# Reshaping a minibinder for a DUF1488 family protein

The target is a DUF1488 family protein from Sphingomonas guangdongensis. Its site is mostly helical, mixing nonpolar side chains with polar groups available for hydrogen bonding.

Target sequence: MGENRLTIDPTSVFDNSDERQVEFSGAIDGEPQRFAVRYSVLEALTGTPPNGQAVDAFTVSQHAVTRAALSALVRDTTGDLVVISENDLEQLAASDEGPHAGPQRDGFPKNAADADLSAHPS

Starting binder, 75 residues: SSAEVSRIRSTANLAIEYFATNESPMVRYFLRMELEGMLEDIDELIEEARRAGDRRSIARLLSTRESILEALAAD

Modelled complex:
């Protein structure tokens, strides 16, 4: 299936350790776009903190990062640098039977009383 | 190309190592996705190497392909 239209430029991959992310460029339908993938995402994908090997962690995660990048772009196209976060990763896992999720309720607020209010400490 | 073959072999070995040593279902799920994607890339590289008559690259790619399949089958 040719639904993945993001092509990563492997020569653009850069470990930005000050920001704790790997930055790269990709093309979507010939349109260039810059991305960053956070170290925490790479750790979630590989099970290992990237510590000095972030480009290697990116390289072994490239297919998952590509799919997460497409998710991040659909969700938010407002900036020059689209940051791929753990949320984008969770969406991939949910759509393809990732680890069995614990009970999770949509938008449910923590305050069971309701909400109302003030007396809270909330 | 010979550089591409070397890169995908190194990446595959690293991914197999992460896959074999992690018990987290989430990590294993993503690494399985990566290993499966590499199989597709390897098949394309094998076709290129066959067309070029590059027997050494074919042998290296087939060996890497087999290692990936063994890792996936052991899961």
């Amino acid at each position: 299936m040719g639904e993945n239209r993001l092509t990563i430029d492997p020569t653009s991959v850069f470990d930005n350790s000050d920001e704790r992310q790997v930055e790269f460029s990709g093309a979507i339908d010939g349109e260039p776009q810059r991305f960053a993938v956070r170290y925490s995402v790479l750790e979630a994908l590989t099970g290992t903190p990237p510590n000095g090997q972030a480009v290697d962690a990116f390289t072994v995660s490239q297919h998952a990062v590509t799919r997460a990048a497409l998710s991040a772009l659909v969700r938010d196209t407002t900036g020059d640098l689209v940051v791929i976060s753990e949320n984008d990763l969770e969406q991939l896992a949910a759509s393809d039977e990732g680890p069995h999720a614990g009970p999770q309720r949509d938008g449910f607020p923590k305050n069971a009383a309701d909400a109302d209010l003030s007396a809270h400490p909330s | 190309s010979s550089a591409e073959v070397s890169r995908i072999r190194s990446t595959a070995n690293l991914a197999i190592e992460y896959f074999a040593t992690n018990e987290s279902p989430m990590v294993r799920y993503f690494l399985r996705m990566e290993l499966e994607g590499m199989l597709e890339d390897i098949d394309e590289l094998i076709e290129e190497a066959r067309r070029a008559g590059d027997r050494r690259s074919i042998a290296r790619l087939l060996s890497t392909r087999e290692s990936i399949l063994e890792a996936l089958a052991a899961d």

The binder's first helix lies against target T59 and V60, while its second reaches across target L45, H63, A64 and L89. Each mutant is made from, and compared with, the parent sequence, meaning the best design so far. Every structure and verdict here comes from prediction, with nothing measured.

## V27→F/F30→Y/L31→M

In helix 2, V27 touches target T46 and G47, F30 meets target L45 and L89, and L31 grazes the surface. Is complex formation favoured or disfavoured by these substitutions?

Disfavoured, the prediction says. No reliable pose emerges, possibly because the larger aromatic groups crowd the interface.

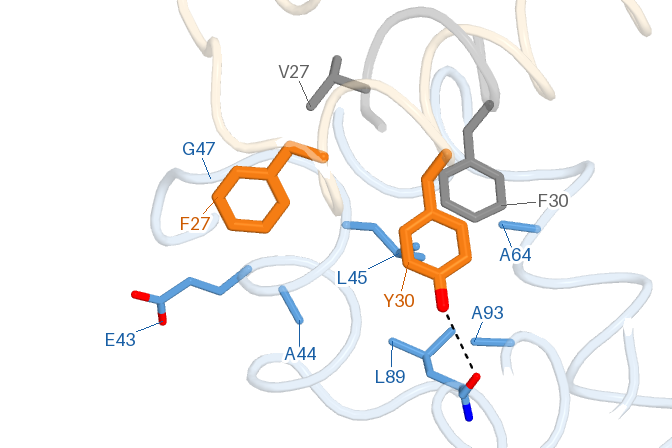
F30→Y and V27→F near target L45, G47 and L89, with old side chains gray, new ones orange and target residues blue. Throughout, dashed lines are the polar contacts of just the one model drawn; the text follows the consensus of the predictions, so the two can differ.

## N22→D/E34→L/D41→L

Loop residue N22 hydrogen-bonds to the target's T46 backbone. In helix 2, E34 bonds to target Q62 and H63, and D41 brushes that histidine. Suppose these substitutions are introduced: what happens to binding?

It is predicted to weaken, and the binder's placement becomes uncertain. Leucine cannot supply glutamate's hydrogen bonds, which may contribute.

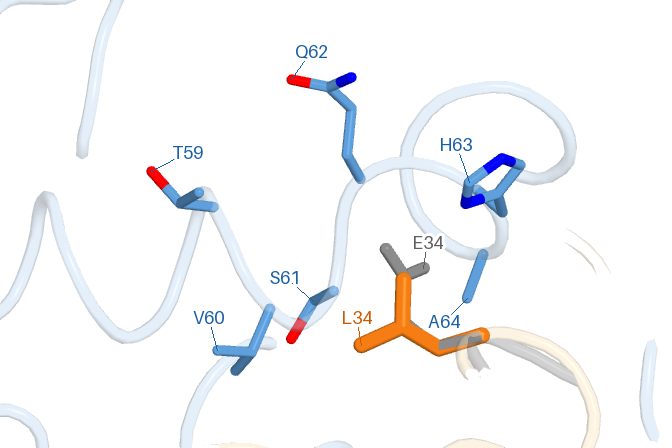
E34→L overlaid on the parent pose, beside target Q62 and H63.

## F30→S/L31→I/M38→H

F30 rests on target L45 and L89, while L31 and M38, on the same helix, hardly reach the target. Is this combination an upgrade?

No, a predicted downgrade, without a dependable pose. Serine plausibly leaves the target leucines uncovered.

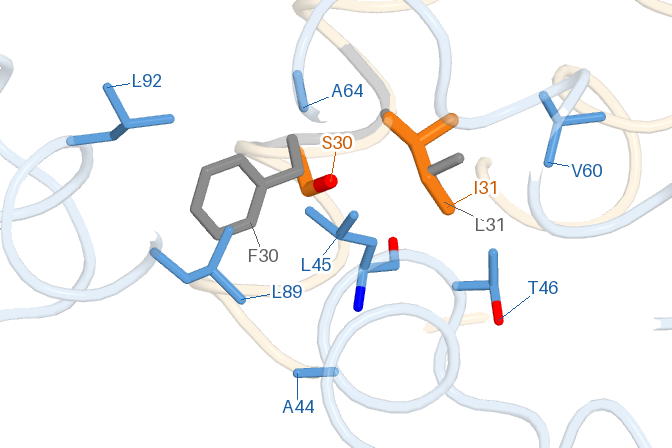
F30→S and L31→I overlaid on the parent pose, near target L45, V60 and L89.

## V27→A/Y29→F

V27 sits against target T46 and G47; nearby Y29 hydrogen-bonds to target D96. Does trimming both favour or disfavour the complex?

The complex is predicted to be favoured, and this mutant becomes the parent sequence. The binder shifts, with A27 on target T46 and F29 on target A93. Less bulk and one fewer hydroxyl may let helix 2 settle better, though neither substitution is tested alone.

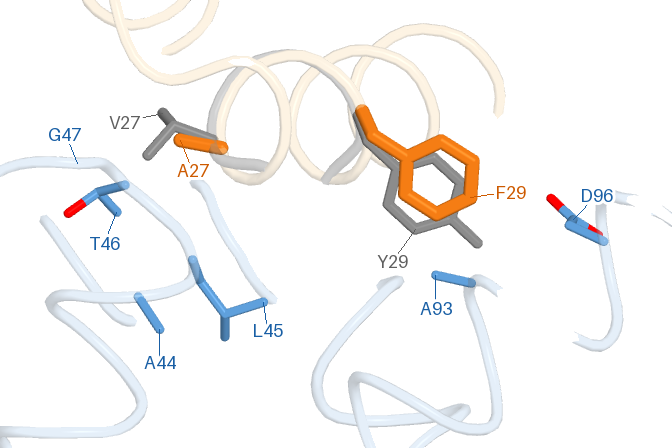
V27→A and Y29→F near target T46, A93 and D96, with the old binder overlaid on the new pose.

## L14→Y/F30→Y

L14 in helix 1 touches target D56 and V60; F30 lies among target L45, A64 and L89. Suppose both become tyrosine: how does binding respond?

Predicted binding falls sharply, and no convincing arrangement appears. A hydroxyl at position 30 may be costly to bury, or Y14 too large.

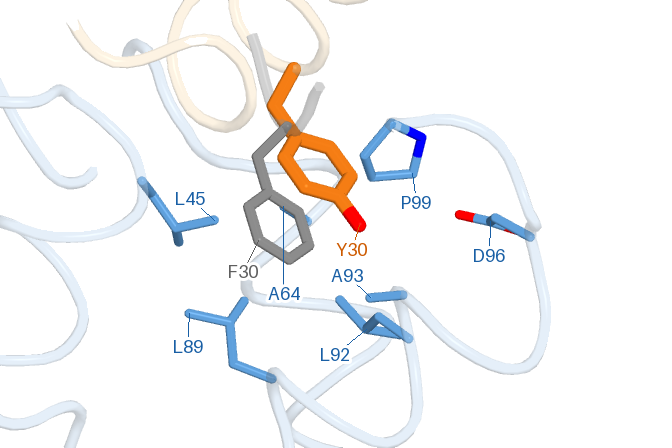
F30→Y among target L45, A64 and L89.

## A27→N/E34→Q

A27 contacts target T46, and E34 bonds to target Q62 and H63. Is a pair of amides an upgrade?

No, a computed downgrade. Yet N27 bonds to the target backbone at A44, and Q34 does so at T59, Q62 and H63. These contacts do not explain the loss; removing the negative charge might.

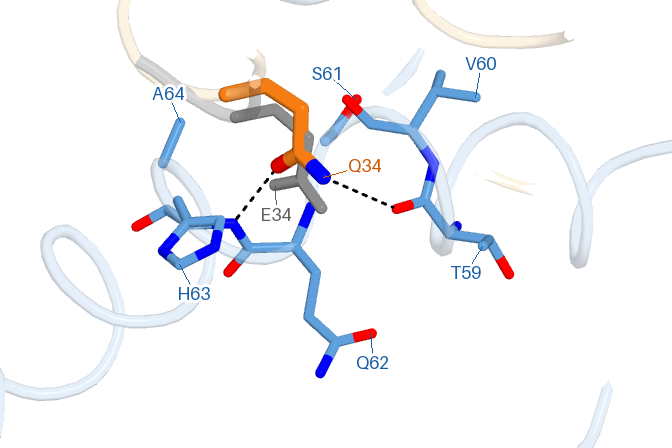
E34→Q beside target T59, Q62 and H63.

## A15→E/P25→S/L31→I

A15 in helix 1 and L31 both touch target V60, while P25, early in helix 2, has no lasting partner. Is association favoured or disfavoured here?

Strongly disfavoured in the prediction, with no settled pose. A charge beside the target valine, or branched isoleucine within the helix, could be responsible.

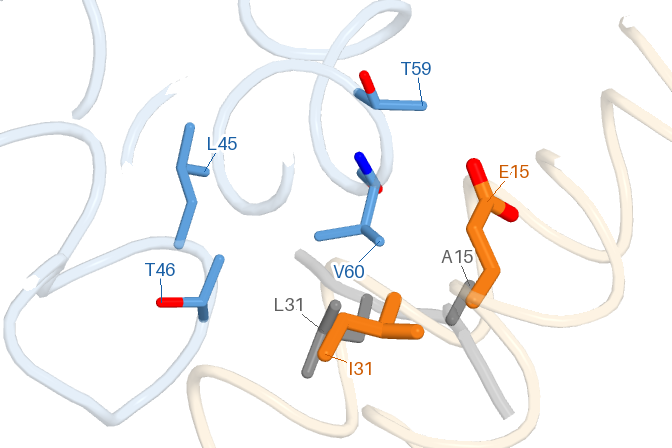
A15→E and L31→I near target T46 and V60.

## A15→V/F29→L/E34→M

A15 meets target V60, F29 meets target A93, and E34 bonds to the target backbone. Suppose all three are replaced: what follows?

Binding is expected to be much weaker, and the docking is unresolved. Methionine's inability to replace the carboxylate's hydrogen bonds is one likely cause.

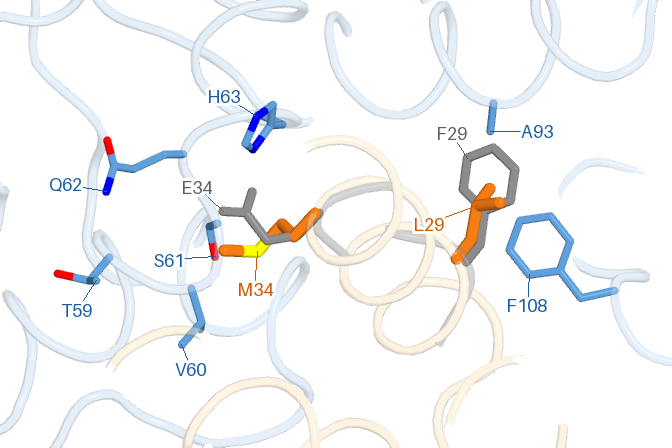
E34→M and F29→L overlaid on the parent pose, near target H63 and A93.

## E34→Y/E36→M

E34 engages target Q62 and H63, whereas its helix neighbour E36 makes no consistent contact. Is replacing both glutamates an upgrade?

No, a large predicted downgrade, lacking a trustworthy pose. Tyrosine probably fits poorly where a carboxylate meets backbone.

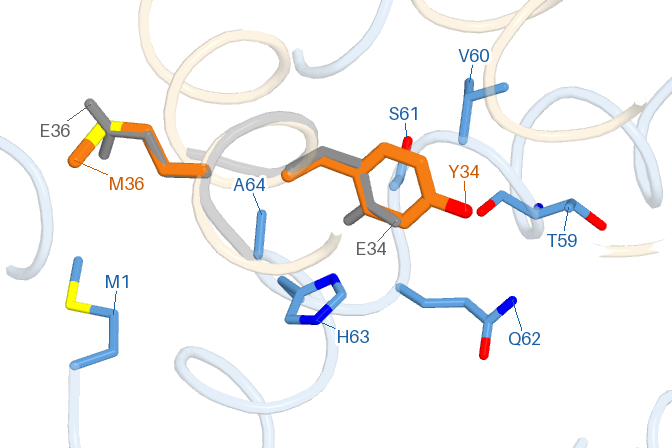
E34→Y and E36→M overlaid on the parent pose, with target Q62 and H63.

## D41→N

D41 only skims target H63. Does neutralising it favour or disfavour complex formation?

Neither; predicted binding is about the same, and the parent sequence stays. N41 has no regular partner. As the pose shifts, binder E34 gains a bond to the target's A64 backbone and loses those to the Q62 backbone and H63 side chain. The charge at position 41 seems dispensable here.

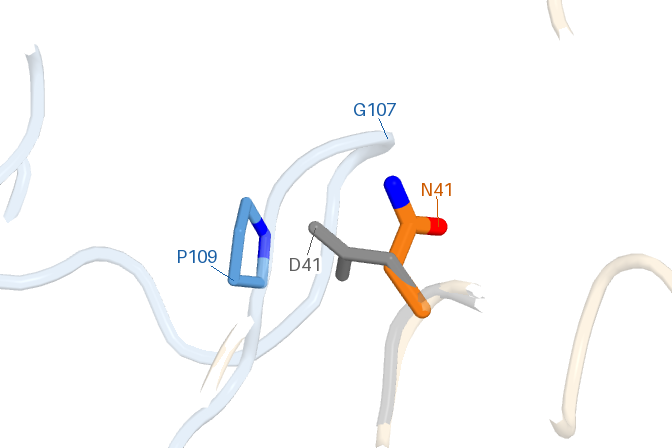
D41→N with target G107 and P109, the old binder overlaid on the new pose.

## Y18→K/L31→M/E34→D

Y18 in helix 1 covers target T46 and V60, L31 touches that valine, and E34 bonds to target Q62 and H63. Suppose these substitutions go in: what happens to binding?

Little change is predicted, so the parent sequence stays. In a shifted pose, K18 touches target V60, M31 meets target T46, and D34 bonds to the target backbone from Q62 to A64. Binder M33 also gains target R67 and L92. Gains and losses may cancel.

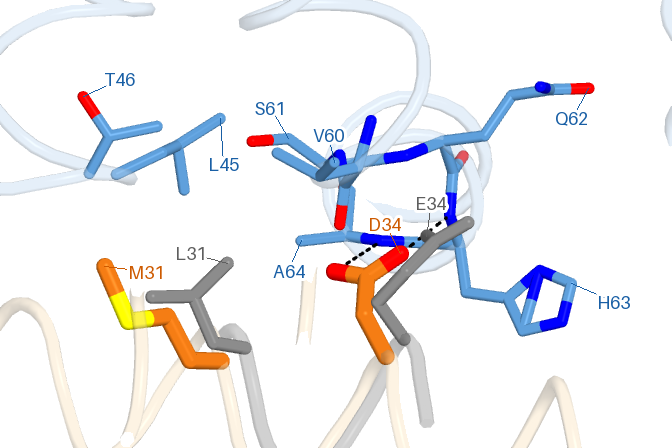
E34→D and L31→M near target T46, H63 and A64.

## F30→Q/M33→L

F30 contacts target L45, A64 and L89, and M33, a turn along, shares that alanine. Is this pair an upgrade?

No, a steep downgrade in predicted binding. The binder moves, Q30 keeps only target L45, and L33 has no stable contact. Binder E34 trades its backbone bond at target Q62 for one at A64. Lost nonpolar packing is the likely cost.

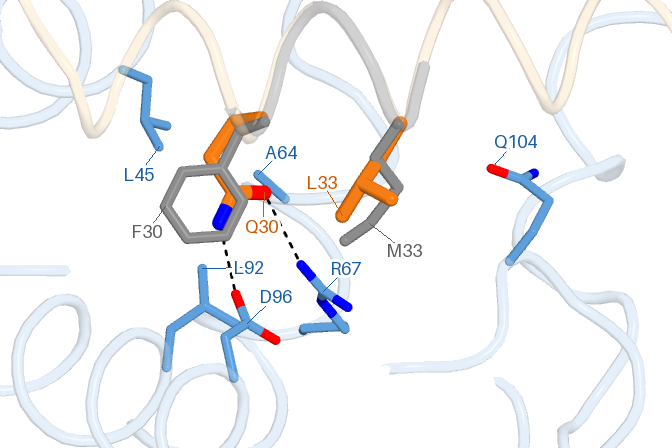
F30→Q and M33→L near target L45 and A64, with the old binder overlaid on the new pose.

## F29→I/E34→L

F29 leans on target A93, while E34 bonds to target Q62 and H63. Do two aliphatic replacements favour or disfavour the complex?

They heavily disfavour it, as modelled, leaving no clear pose. Again, a nonpolar residue 34 probably leaves target backbone groups unsatisfied.

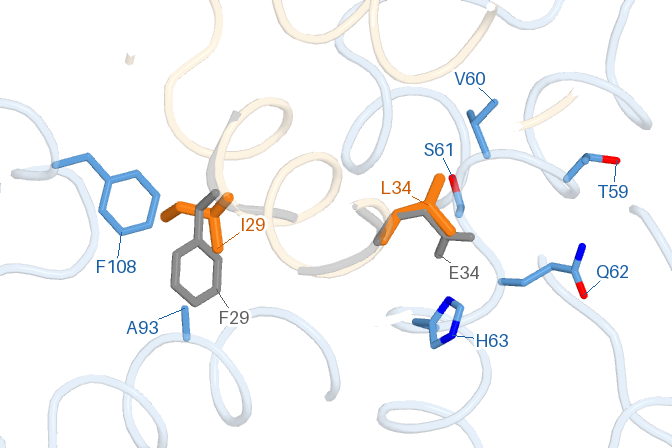
E34→L and F29→I overlaid on the parent pose, near target H63 and A93.

## E34→D

E34 lies along target V60 to H63, bonding to both backbone and histidine side chain. Suppose it alone is shortened by one carbon: what happens?

Binding is predicted to improve, and this becomes the parent sequence. D34 touches target S61 and bonds to the backbone of target H63 and A64, while binder T11 gains target V60. The shorter acid may draw the binder closer while keeping its charge near backbone amides.

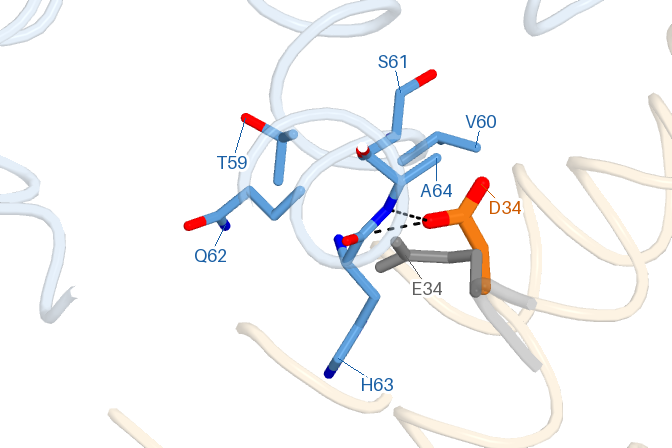
E34→D beside target S61, H63 and A64.

## A15→F/L31→I/G37→Y

A15 touches target V60, L31 touches target T46, and the backbone of G37 in helix 2 bonds to target H63. Is this set an upgrade?

No, a major computed downgrade, with no credible placement. Rings probably lack room where such small residues approach the target.

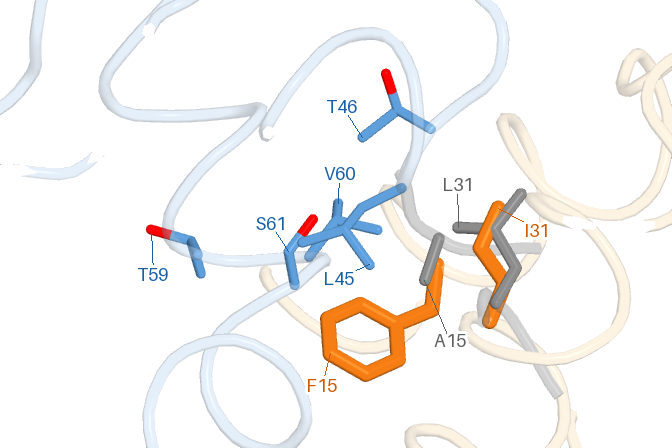
A15→F and L31→I near target T46 and V60.

## Y18→Q

Y18 spans target T46, T48 and V60. Is complex formation favoured or disfavoured by glutamine?

Disfavoured, by prediction. Q18 only grazes target T46 and V60. As the sole substitution, it suggests that the ring's broad surface supplies useful packing.

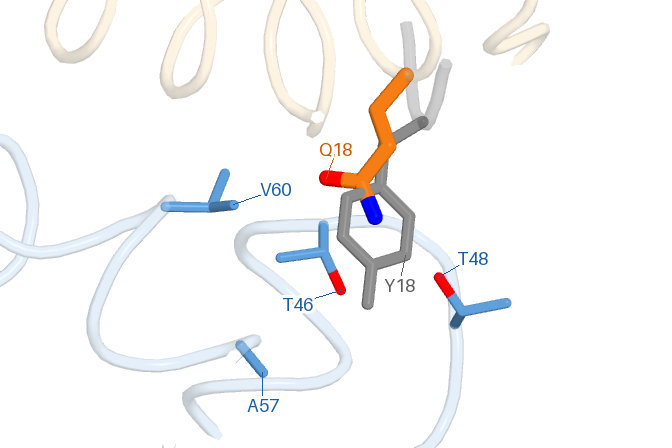
Y18→Q beside target T46, T48 and V60.

## N22→A/P25→S/A74→S

N22 bonds to the target's T46 backbone; P25 and helix 3's A74 have no persistent target contact. Suppose all three change: what becomes of binding?

It is expected to improve, giving a new parent sequence. A22 merely brushes target T46, and neither serine holds a target contact. The contacts do not explain the gain.

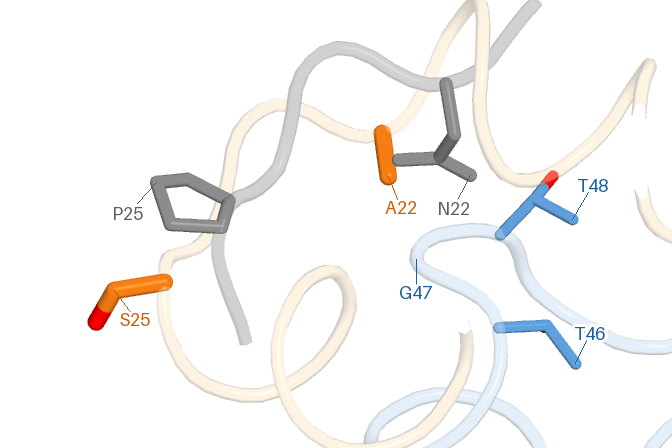
N22→A and P25→S near target T46, G47 and T48.

## F30→D/D34→N

F30 now nestles among target L45, A64, L89, L92 and A93, and D34 bonds to the target backbone. Is this pair an upgrade?

No, a severe predicted downgrade, with the pose undetermined. Burying an acid among nonpolar residues is probably costly, and neutralising position 34 may add to it.

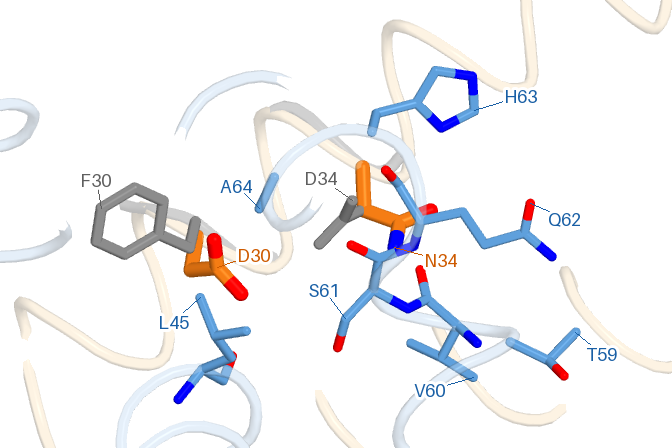
F30→D and D34→N overlaid on the parent pose, near target L45, H63 and A64.

## What this target wants from a binder

The best design carries N22→A/P25→S/V27→A/Y29→F/E34→D/A74→S. It is predicted to bind far better than the start, with a confidently modelled interface.

Final sequence: SSAEVSRIRSTANLAIEYFATAESSMARFFLRMDLEGMLEDIDELIEEARRAGDRRSIARLLSTRESILEALASD

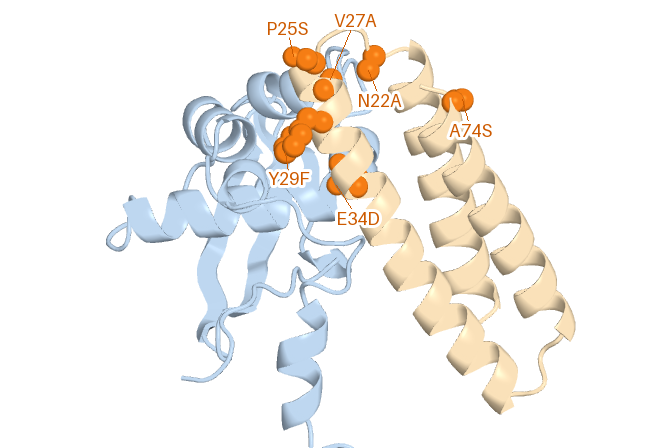
The final complex, with the target pale blue, the binder pale orange and side chains differing from the start as orange spheres.

The predictions favour two anchors on binder helix 2: phenylalanine at position 30, against the target's nonpolar patch around L45 and L89, and an acid at 34, preferably aspartate, facing the target backbone at H63 and A64. On helix 1, they favour T11, L14, a small A15 and an aromatic Y18 gathered around target V60. Binder A27 and F29 are favoured as a pair, with L31 and M33 extending the packing.

They disfavour mutants carrying polar groups at binder position 30, uncharged residues at 34, or larger side chains at 15 and 37. Those substitutions all come in combinations, so their individual costs remain inferences. Extra hydrogen bonds are no guarantee: the favoured design gives up those from binder N22 and Y29 while keeping both anchors.